# Shaping a minibinder against ribosome-binding factor A

The starting design is an 88-residue, four-helix minibinder that lays its first helix across ribosome-binding factor A. Its second helix meets the target's C-terminal helix, while the loop after its third helix rests against a target loop.

Target sequence: MKRQRARRLGELLKKEISDIILREVKDPRIGFISVTDVEVSNDLRHAKVFVSVYGDEKERKETMEGLEKATGYIRKLIGERVKVYYTPEILFRYDDSLEHGARINELLKKVKEEEESDREEG

Starting binder sequence: SEERERERDHIIYEIAIYLYMYGLRRSGLVSPGSPNAPFAAAAYEAGRDEPTPDEVREAIDVLRERPGDRFASPIRVLEELLRDLEAQ

Modelled complex:
């Protein structure tokens, strides 16, 4: 019940936060990132947002600083987009997993599927 | 639909990440000890059919549409890749 709602909210926040960062956040310190997971606490009041950063060590550090500075703005936009009683407090964490190679294969699959879909529609 | 356009933009953004890492690896700009070295190597191997100028151009366009100058450095890498591909 609470755990299931927390997981569903996490999935929704992953989509919305990814879009907010892509479209609304201006801070030049924030480079290429992927939101890899969002873990929502069982009381739905806190969201830990894991990010991968595609760049060198300096770009990683600057990106995490920029995300931390933008946290309040991002939370505000979540509250406008997501209908919840309480908008979770947001905390960004760097994801240092070795899954990057598997991630690139997933990206290539999506590209091929999108190309086929465009041909059928076009 | 607006949701399909959002999904398309995110797919192109992910392609731009791939092309950026491909370009860095191709240019020898990735340190072997970097956390991104395995990702850059995988991107370069996955690019067995070289990226096309149109693909790189589309990625640059998506990044330029983002607010601010967030992607100025990645765009320079992609522009160099584009010049190299067009010179062939």
């Amino acid at each position: 019940m609470k755990r299931q709602r927390a997981r569903r909210l996490g999935e929704l926040l992953k989509k919305e936060i990814s879009d907010i960062i892509l479209r609304e956040v201006k801070d030049p310190r924030i480079g290429f990132i992927s939101v890899t997971d969002v873990e929502v606490s069982n009381d739905l009041r806190h969201a830990k947002v894991f990010v991968s950063v595609y760049g060198d060590e300096k770009e990683r550090k600057e990106t995490m600083e920029g995300l931390e500075k933008a946290t309040g703005y991002i939370r505000k936009l979540i509250g406008e987009r997501v209908k919840v009683y309480y908008t979770p407090e947001i905390l960004f964490r760097y994801d240092d997993s070795l899954e990057h190679g598997a991630r690139i294969n997933e990206l290539l699959k999506k590209v091929k599927e999108e190309e086929e879909s465009d041909r059928e529609e076009g | 639909s607006e949701e399909r356009e959002r999904e398309r933009d995110h797919i192109i953004y992910e392609i731009a990440i791939y092309l950026y890492m491909y370009g860095l690896r191709r240019s020898g700009l990735v340190s072997p000890g970097s956390p991104n070295a395995p990702f850059a190597a995988a991107a370069y191997e996955a690019g067995r059919d070289e990226p096309t100028p149109d693909e790189v151009r589309e990625a640059i366009d998506v990044l330029r549409e983002r607010p601010g100058d967030r992607f100025a450095s990645p765009i320079r890498v992609l522009e160099e890749l584009l010049r190299d591909l067009e010179a062939q």

The binder's Tyr13, Ala16, Ile17 and Tyr20 gather around target Phe32, and its Arg70 hydrogen-bonds to the backbone of target Ile21, Val25, Ile30 and Gly31. All structures and outcomes here are computed predictions that no experiment has verified.

Each variant is made from the parent sequence, meaning the best design so far, and compared with it. Residues belong to the binder unless marked as the target's.

## The binder's loop and first two helices

Does mutating Arg6 to Tyr and Arg70 to Tyr weaken or strengthen binding?

It is predicted to weaken it greatly, and the variant has no reliable placement on the target. Arg6 sits near like charges, target Arg23 and Arg81, so losing Arg70's backbone hydrogen bonds seems the likelier cause, though neither mutation is tested alone.

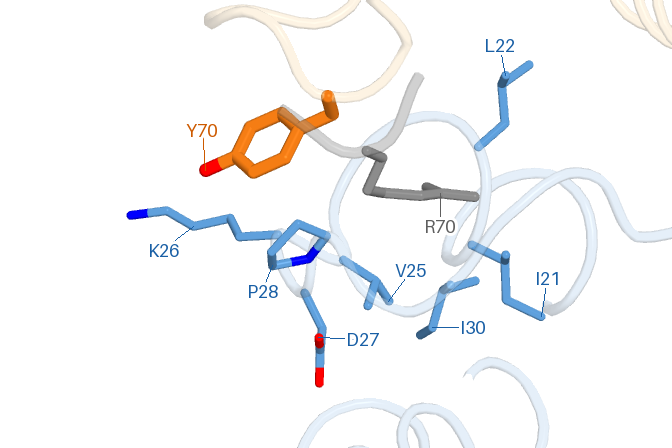
Arg70 to Tyr beside target Ile21, Val25 and Ile30, with the old side chain gray, the new one orange and target residues blue. Here and below, any dashes link polar atoms that lie close in one sampled model; the text counts only contacts that most of the models share.

With Ile17 to Val and Asn36 to Glu, does the binder become less sticky?

Yes, it is predicted to be less sticky. Val17 still touches target Phe32 and Tyr54, but with a smaller side chain. Glu36 loses the backbone hydrogen bond to target Gly55 and brings a negative charge against target Asp56. Either change could be responsible.

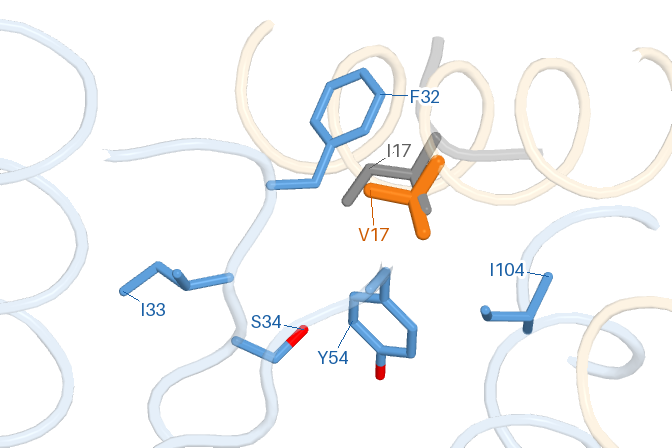
Ile17 to Val beside target Phe32 and Tyr54.

True or false: a variant with Glu5 to Arg, Asp9 to Ala, Arg66 to Glu and Arg70 to Glu would outperform the parent sequence.

False: it is predicted to bind far worse, with no dependable pose. Alanine cannot keep Asp9's salt bridge to target Arg23, and glutamate cannot donate Arg70's hydrogen bonds. Both losses may contribute.

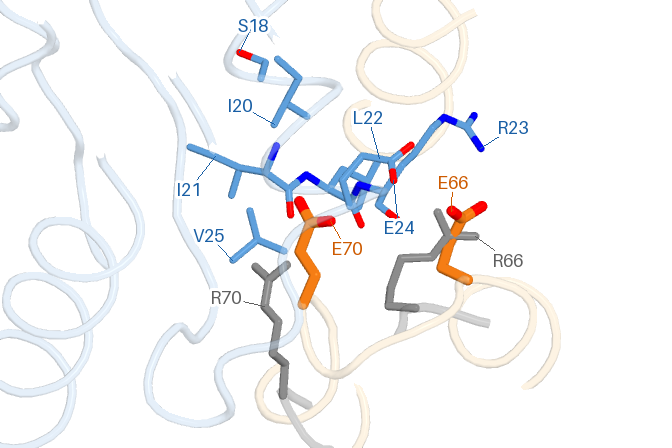
Arg70 to Glu and Arg66 to Glu, laid onto the earlier pose near target Ile21, Leu22 and Arg23.

Is Tyr18 to Phe a neutral change for binding?

No, it is predicted to be beneficial, and this variant becomes the parent sequence. Tyr18 rests on target Leu108, whereas Phe18 has no consistent target contact here. The contacts do not explain why dropping the hydroxyl helps.

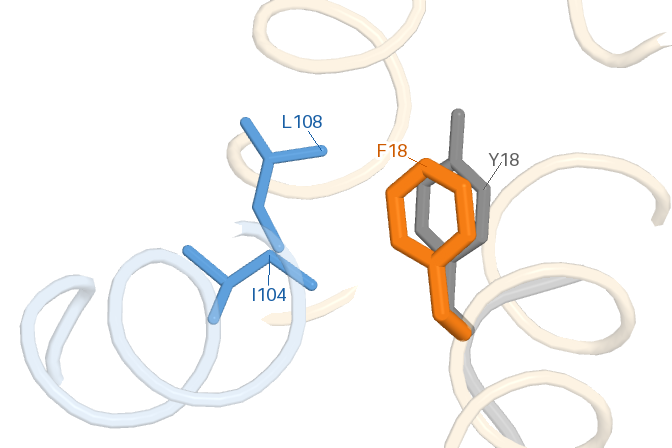
Tyr18 to Phe near target Ile104 and Leu108.

Is there any reason to worry about Met21 to Leu?

Yes, binding is predicted to worsen. Both side chains lie against target Tyr54, but Phe39 loses touch with target Arg103, and Pro67 with target Glu24. Branched leucine may seat the binder differently from flexible methionine in this parent sequence.

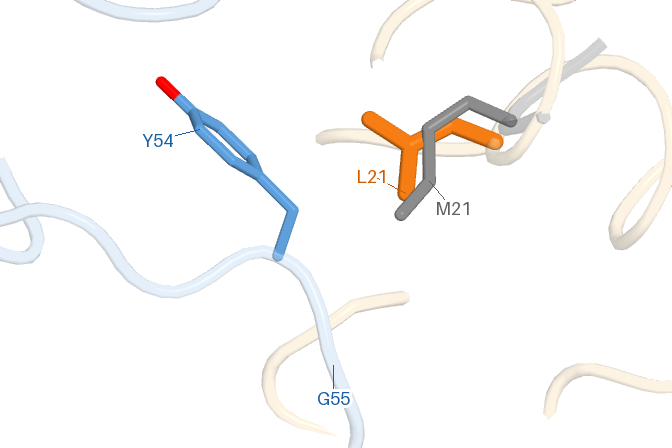
Met21 to Leu beside target Tyr54 and Gly55.

Do Tyr13 to Arg, Tyr20 to Ile, Phe39 to Ser and Arg70 to Asn leave affinity intact?

No, predicted affinity drops sharply, and the binder's position becomes uncertain. The variant removes aromatic rings that cover target Leu22, Phe32, Tyr54 and Ile104, and shortens the side chain that reaches the target loop's backbone. No single loss can be blamed.

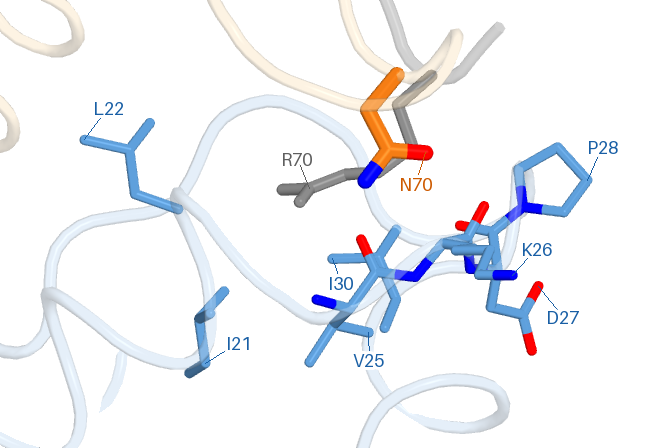
Arg70 to Asn, laid onto the earlier pose near target Ile21, Val25 and Ile30.

Does Arg66 to His weaken or strengthen binding?

It weakens predicted binding greatly. His66 stays on target Leu22, adds a hydrogen bond to its backbone and avoids the like-charge pairing with target Arg23, so the local contacts do not explain the result. Losses elsewhere may matter, including Glu14's salt bridge to target Lys110.

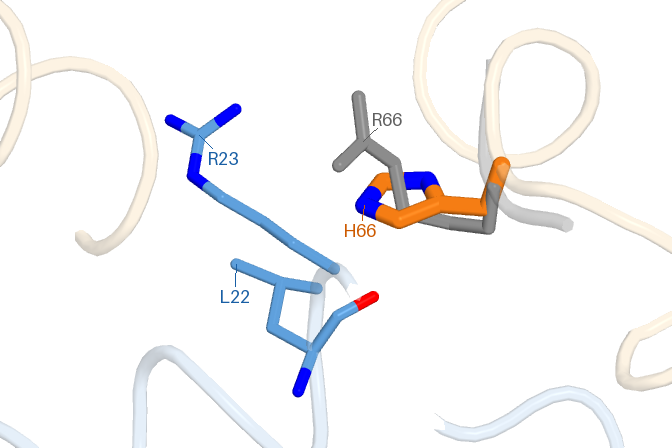
Arg66 to His beside target Leu22 and Arg23.

## Around the target's Tyr54 loop

With Asn36 to Gln, does the binder become less sticky?

No, it is predicted to be about equally sticky, so the parent sequence stays. The longer amide hydrogen-bonds to the backbone of target Asp56 as well as Gly55, and Tyr20 gains a bond to target Glu59. Phe39, however, loses contact with target Arg103.

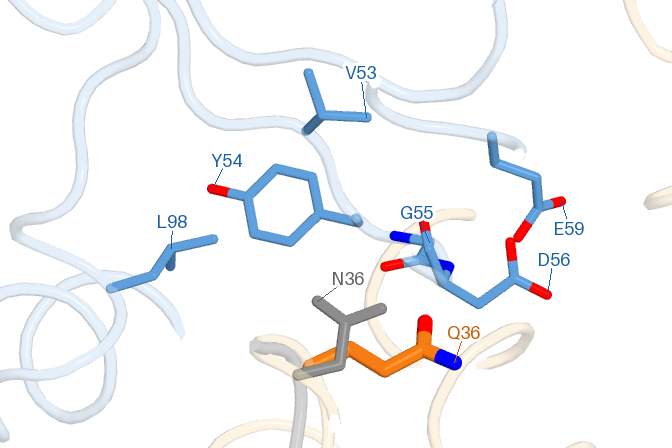
Asn36 to Gln beside target Tyr54, Gly55 and Asp56.

True or false: combining Met21 to Leu, Asn36 to Gln, Glu55 to Gln and Pro74 to Ala would outperform the parent sequence.

True, it is predicted to bind better, and all four mutations are carried forward. Gln55 replaces a like-charge pairing with target Glu115 by a hydrogen bond, and Gln36 bonds to the backbone of target Tyr54. Leu21 and Ala74 keep their predecessors' partners, while His10 lets go of target Ser18 and Asp19. Relieving repulsion is a plausible benefit, but it is not isolated, and neither Leu21 nor Gln36 helps alone.

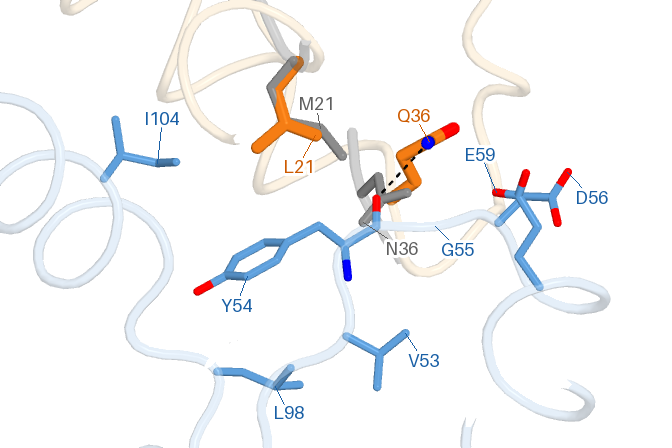
Asn36 to Gln and Met21 to Leu around target Tyr54, Gly55 and Asp56.

Is the combination of Phe18 to Tyr, Leu21 to Met, Gln36 to Asn and Ala74 to Pro neutral?

No, it is predicted to be detrimental. The backbone bond from position 36 returns to target Gly55, and Ile11, Pro35 and Pro38 lose target Lys110, Glu57 and His100, respectively. Only Gln55 now differs from the start, so it evidently cannot supply the whole gain alone.

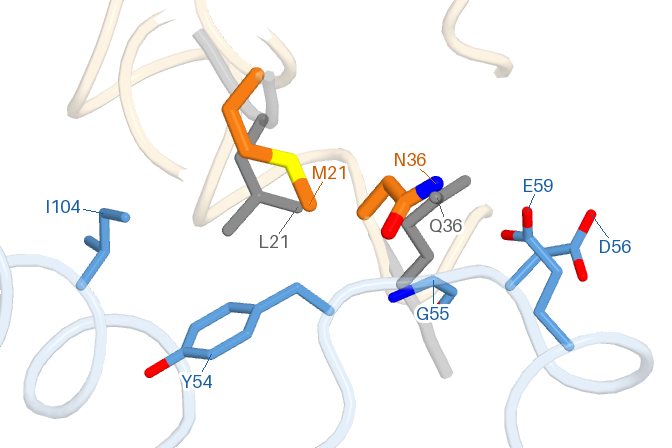
Gln36 to Asn and Leu21 to Met around target Tyr54, Gly55 and Asp56.

## Around the target's Phe32 and Leu22

Is there any reason to worry about Arg4 to Tyr, Tyr20 to Ile, Leu21 to Ile and Pro67 to Phe?

Yes, binding is predicted to worsen greatly, and no trustworthy pose emerges. Tyr20 and Leu21 normally meet target Phe32 and Tyr54, and Pro67 lies against target Arg23 and Lys26. Isoleucines may fit the helix poorly, or losing proline may loosen the binder's loop.

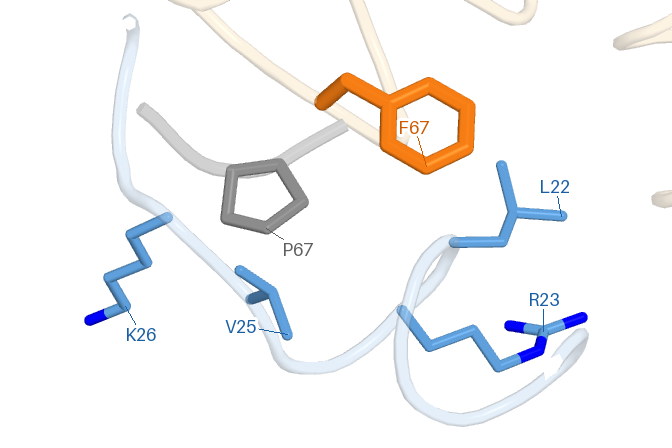
Pro67 to Phe, laid onto the earlier pose near target Arg23 and Lys26.

Do Tyr13 to Leu, Ile17 to Val, Phe18 to Val and Pro38 to Leu leave affinity intact?

No, predicted affinity falls steeply, with no clear bound arrangement. The first three mutations shrink side chains covering target Phe32, Tyr54, Leu108 and their neighbors, while the fourth alters the residue on target His100. An underfilled hydrophobic interface is a likely explanation.

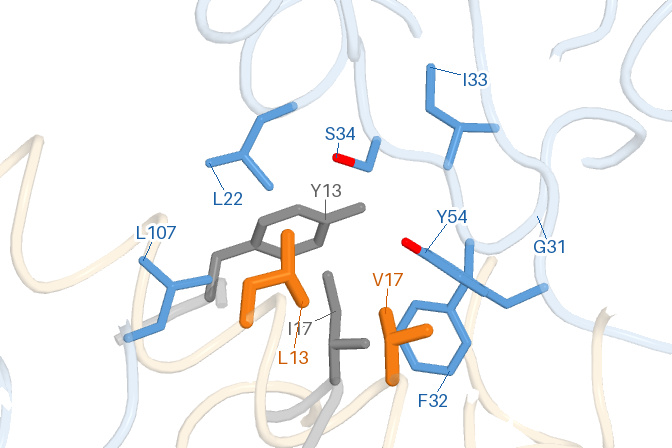
Ile17 to Val and Tyr13 to Leu near target Leu22, Phe32 and Tyr54.

Does Ile17 to Asn weaken or strengthen binding?

It weakens predicted binding greatly, and this mutation alone leaves the binder without a reliable pose. Ile17 sits among target Phe32, Tyr54 and Leu107. A polar amide there would probably shed water without finding replacement hydrogen bonds.

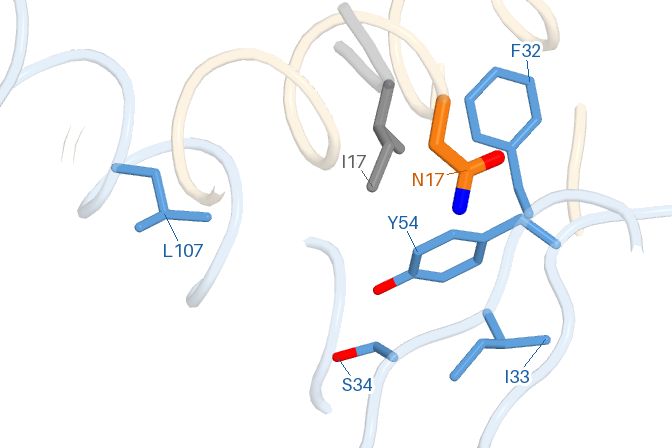
Ile17 to Asn among target Phe32, Tyr54 and Leu107.

With Tyr13 to Phe, does the binder become less sticky?

No, it is expected to be about as sticky, and Tyr13 stays. The ring still covers target Leu22 and Phe32 but loses its hydrogen bond to the backbone of target Ile33. That bond seems dispensable, or is offset as His10 regains target Ser18 and Asp19.

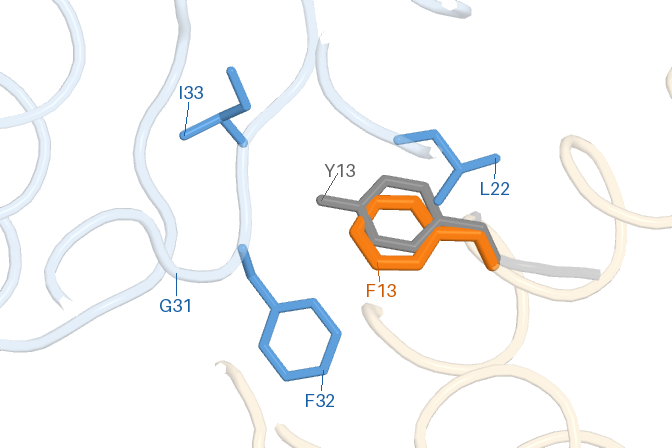
Tyr13 to Phe beside target Leu22, Phe32 and Ile33.

## The edges of the interface

True or false: Gln36 to Glu with Gly68 to Ser would outperform the parent sequence.

False: it is predicted to bind far worse. Ser68 gains a backbone hydrogen bond to target Lys26, but Ala16 loses target Phe32, and Glu36 trades the backbone bond to target Tyr54 for one to target Asp56. Repulsion from that aspartate would fit both Glu36 variants, though each carries another mutation.

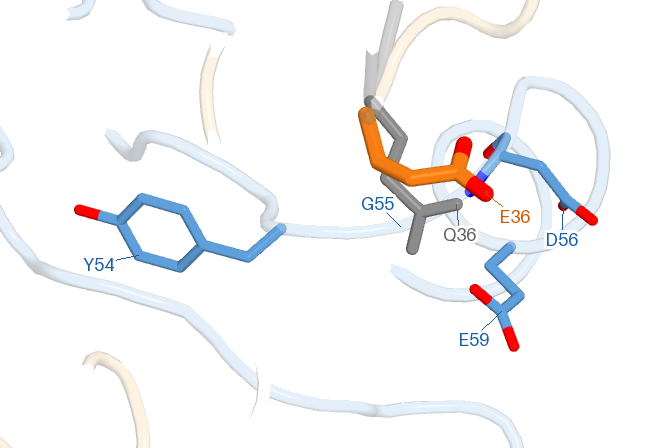
Gln36 to Glu near target Tyr54, Asp56 and Glu59.

Is Arg8 to Gly with Arg66 to Gln a neutral change?

Yes, it is predicted to be about neutral, and neither mutation is kept. Gly8 gives up a salt bridge to target Glu114, while Gln66 stays on target Leu22 and removes a positive charge near target Arg23. These effects may cancel, or both may be small.

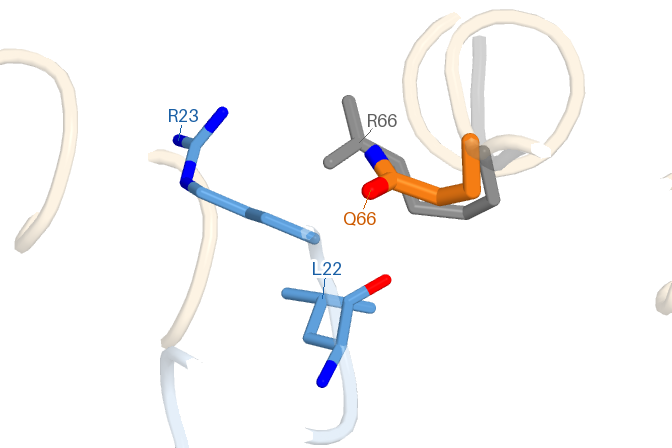
Arg66 to Gln beside target Leu22 and Arg23.

Is there any reason to worry about Ala74 to Phe?

No, it seems to leave predicted binding alone, and Ala74 stays. The ring keeps the contact with target Phe32 and also reaches target Gly31 and Glu59. There is apparently room for bulk here, but no clear reward.

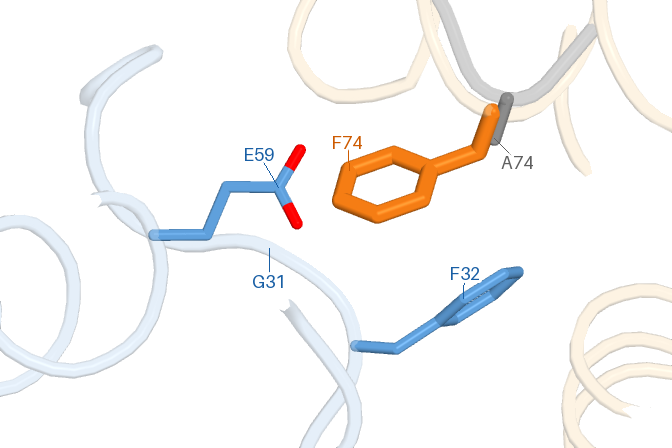
Ala74 to Phe beside target Gly31, Phe32 and Glu59.

Do Glu3 to Val and Leu21 to Ile leave affinity intact?

No, predicted affinity drops greatly. Position 3 has no lasting target contact either way. Ile21 still meets target Tyr54, but Gln36 loses its bond to that residue's backbone, and Phe39 leaves target Arg103. Branching close to the helix backbone may disturb this patch, though Val3 could also contribute.

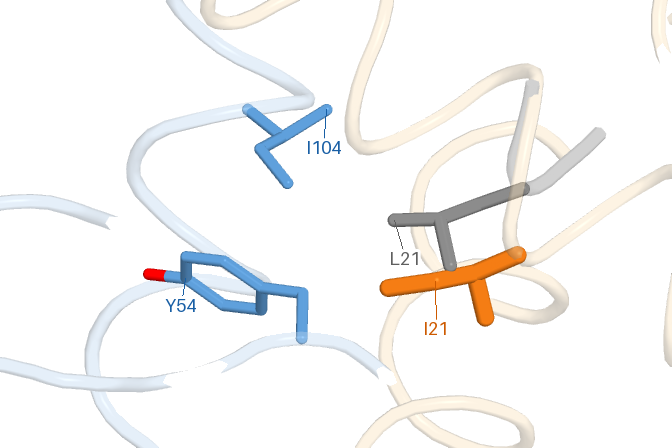
Leu21 to Ile near target Tyr54 and Ile104.

Does Gly23 to Ala with Val62 to Phe weaken or strengthen binding?

It strengthens predicted binding, and both mutations are kept. Phe62 reaches target Leu22, where valine makes no consistent contact, and His10 regains target Ser18 and Asp19. Ala23 has no regular target partner but may steady the first helix, so the credit cannot be assigned to either alone.

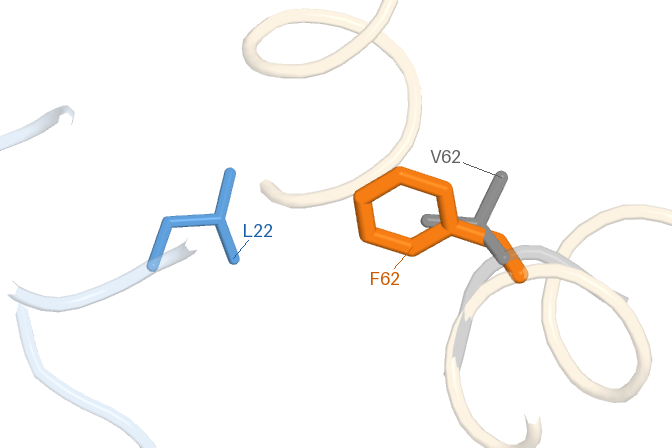
Val62 to Phe beside target Leu22.

## The whole interface

The best design overall carries Tyr18 to Phe, Met21 to Leu, Gly23 to Ala, Asn36 to Gln, Glu55 to Gln, Val62 to Phe and Pro74 to Ala. It is predicted to bind far better than the start, with a confidently modelled interface.

Final binder sequence: SEERERERDHIIYEIAIFLYLYALRRSGLVSPGSPQAPFAAAAYEAGRDEPTPDQVREAIDFLRERPGDRFASAIRVLEELLRDLEAQ

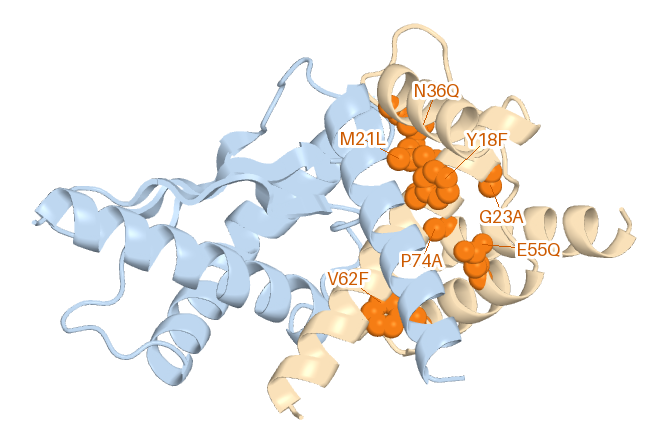
The final complex, with the target pale blue, the binder pale orange and side chains that differ from the start as orange spheres.

What does this target want from a binder?

The predictions favor hydrophobic cover over target Leu22, Phe32, Tyr54 and the C-terminal helix. Nonpolar Ile17 has the clearest support, and Phe is preferred to Tyr at position 18. Either ring serves at 13, and position 74 accepts Ala or Phe. Evidence from combined mutations also favors aromatic rings at 20, 39 and 62, with Ala at 23. Leu21 appears in an improved variant only alongside other changes.

Around that patch, the predictions favor Arg70 reaching the target loop's backbone, and neutral amides at 36 and 55 facing acidic target Asp56 and Glu115. They disfavor Asn at 17 and His at 66. Replacing Arg70, or placing Glu at 36 or Ile at 21, also looks risky, although each is seen only with other mutations. Extra contacts alone do not ensure better predicted binding.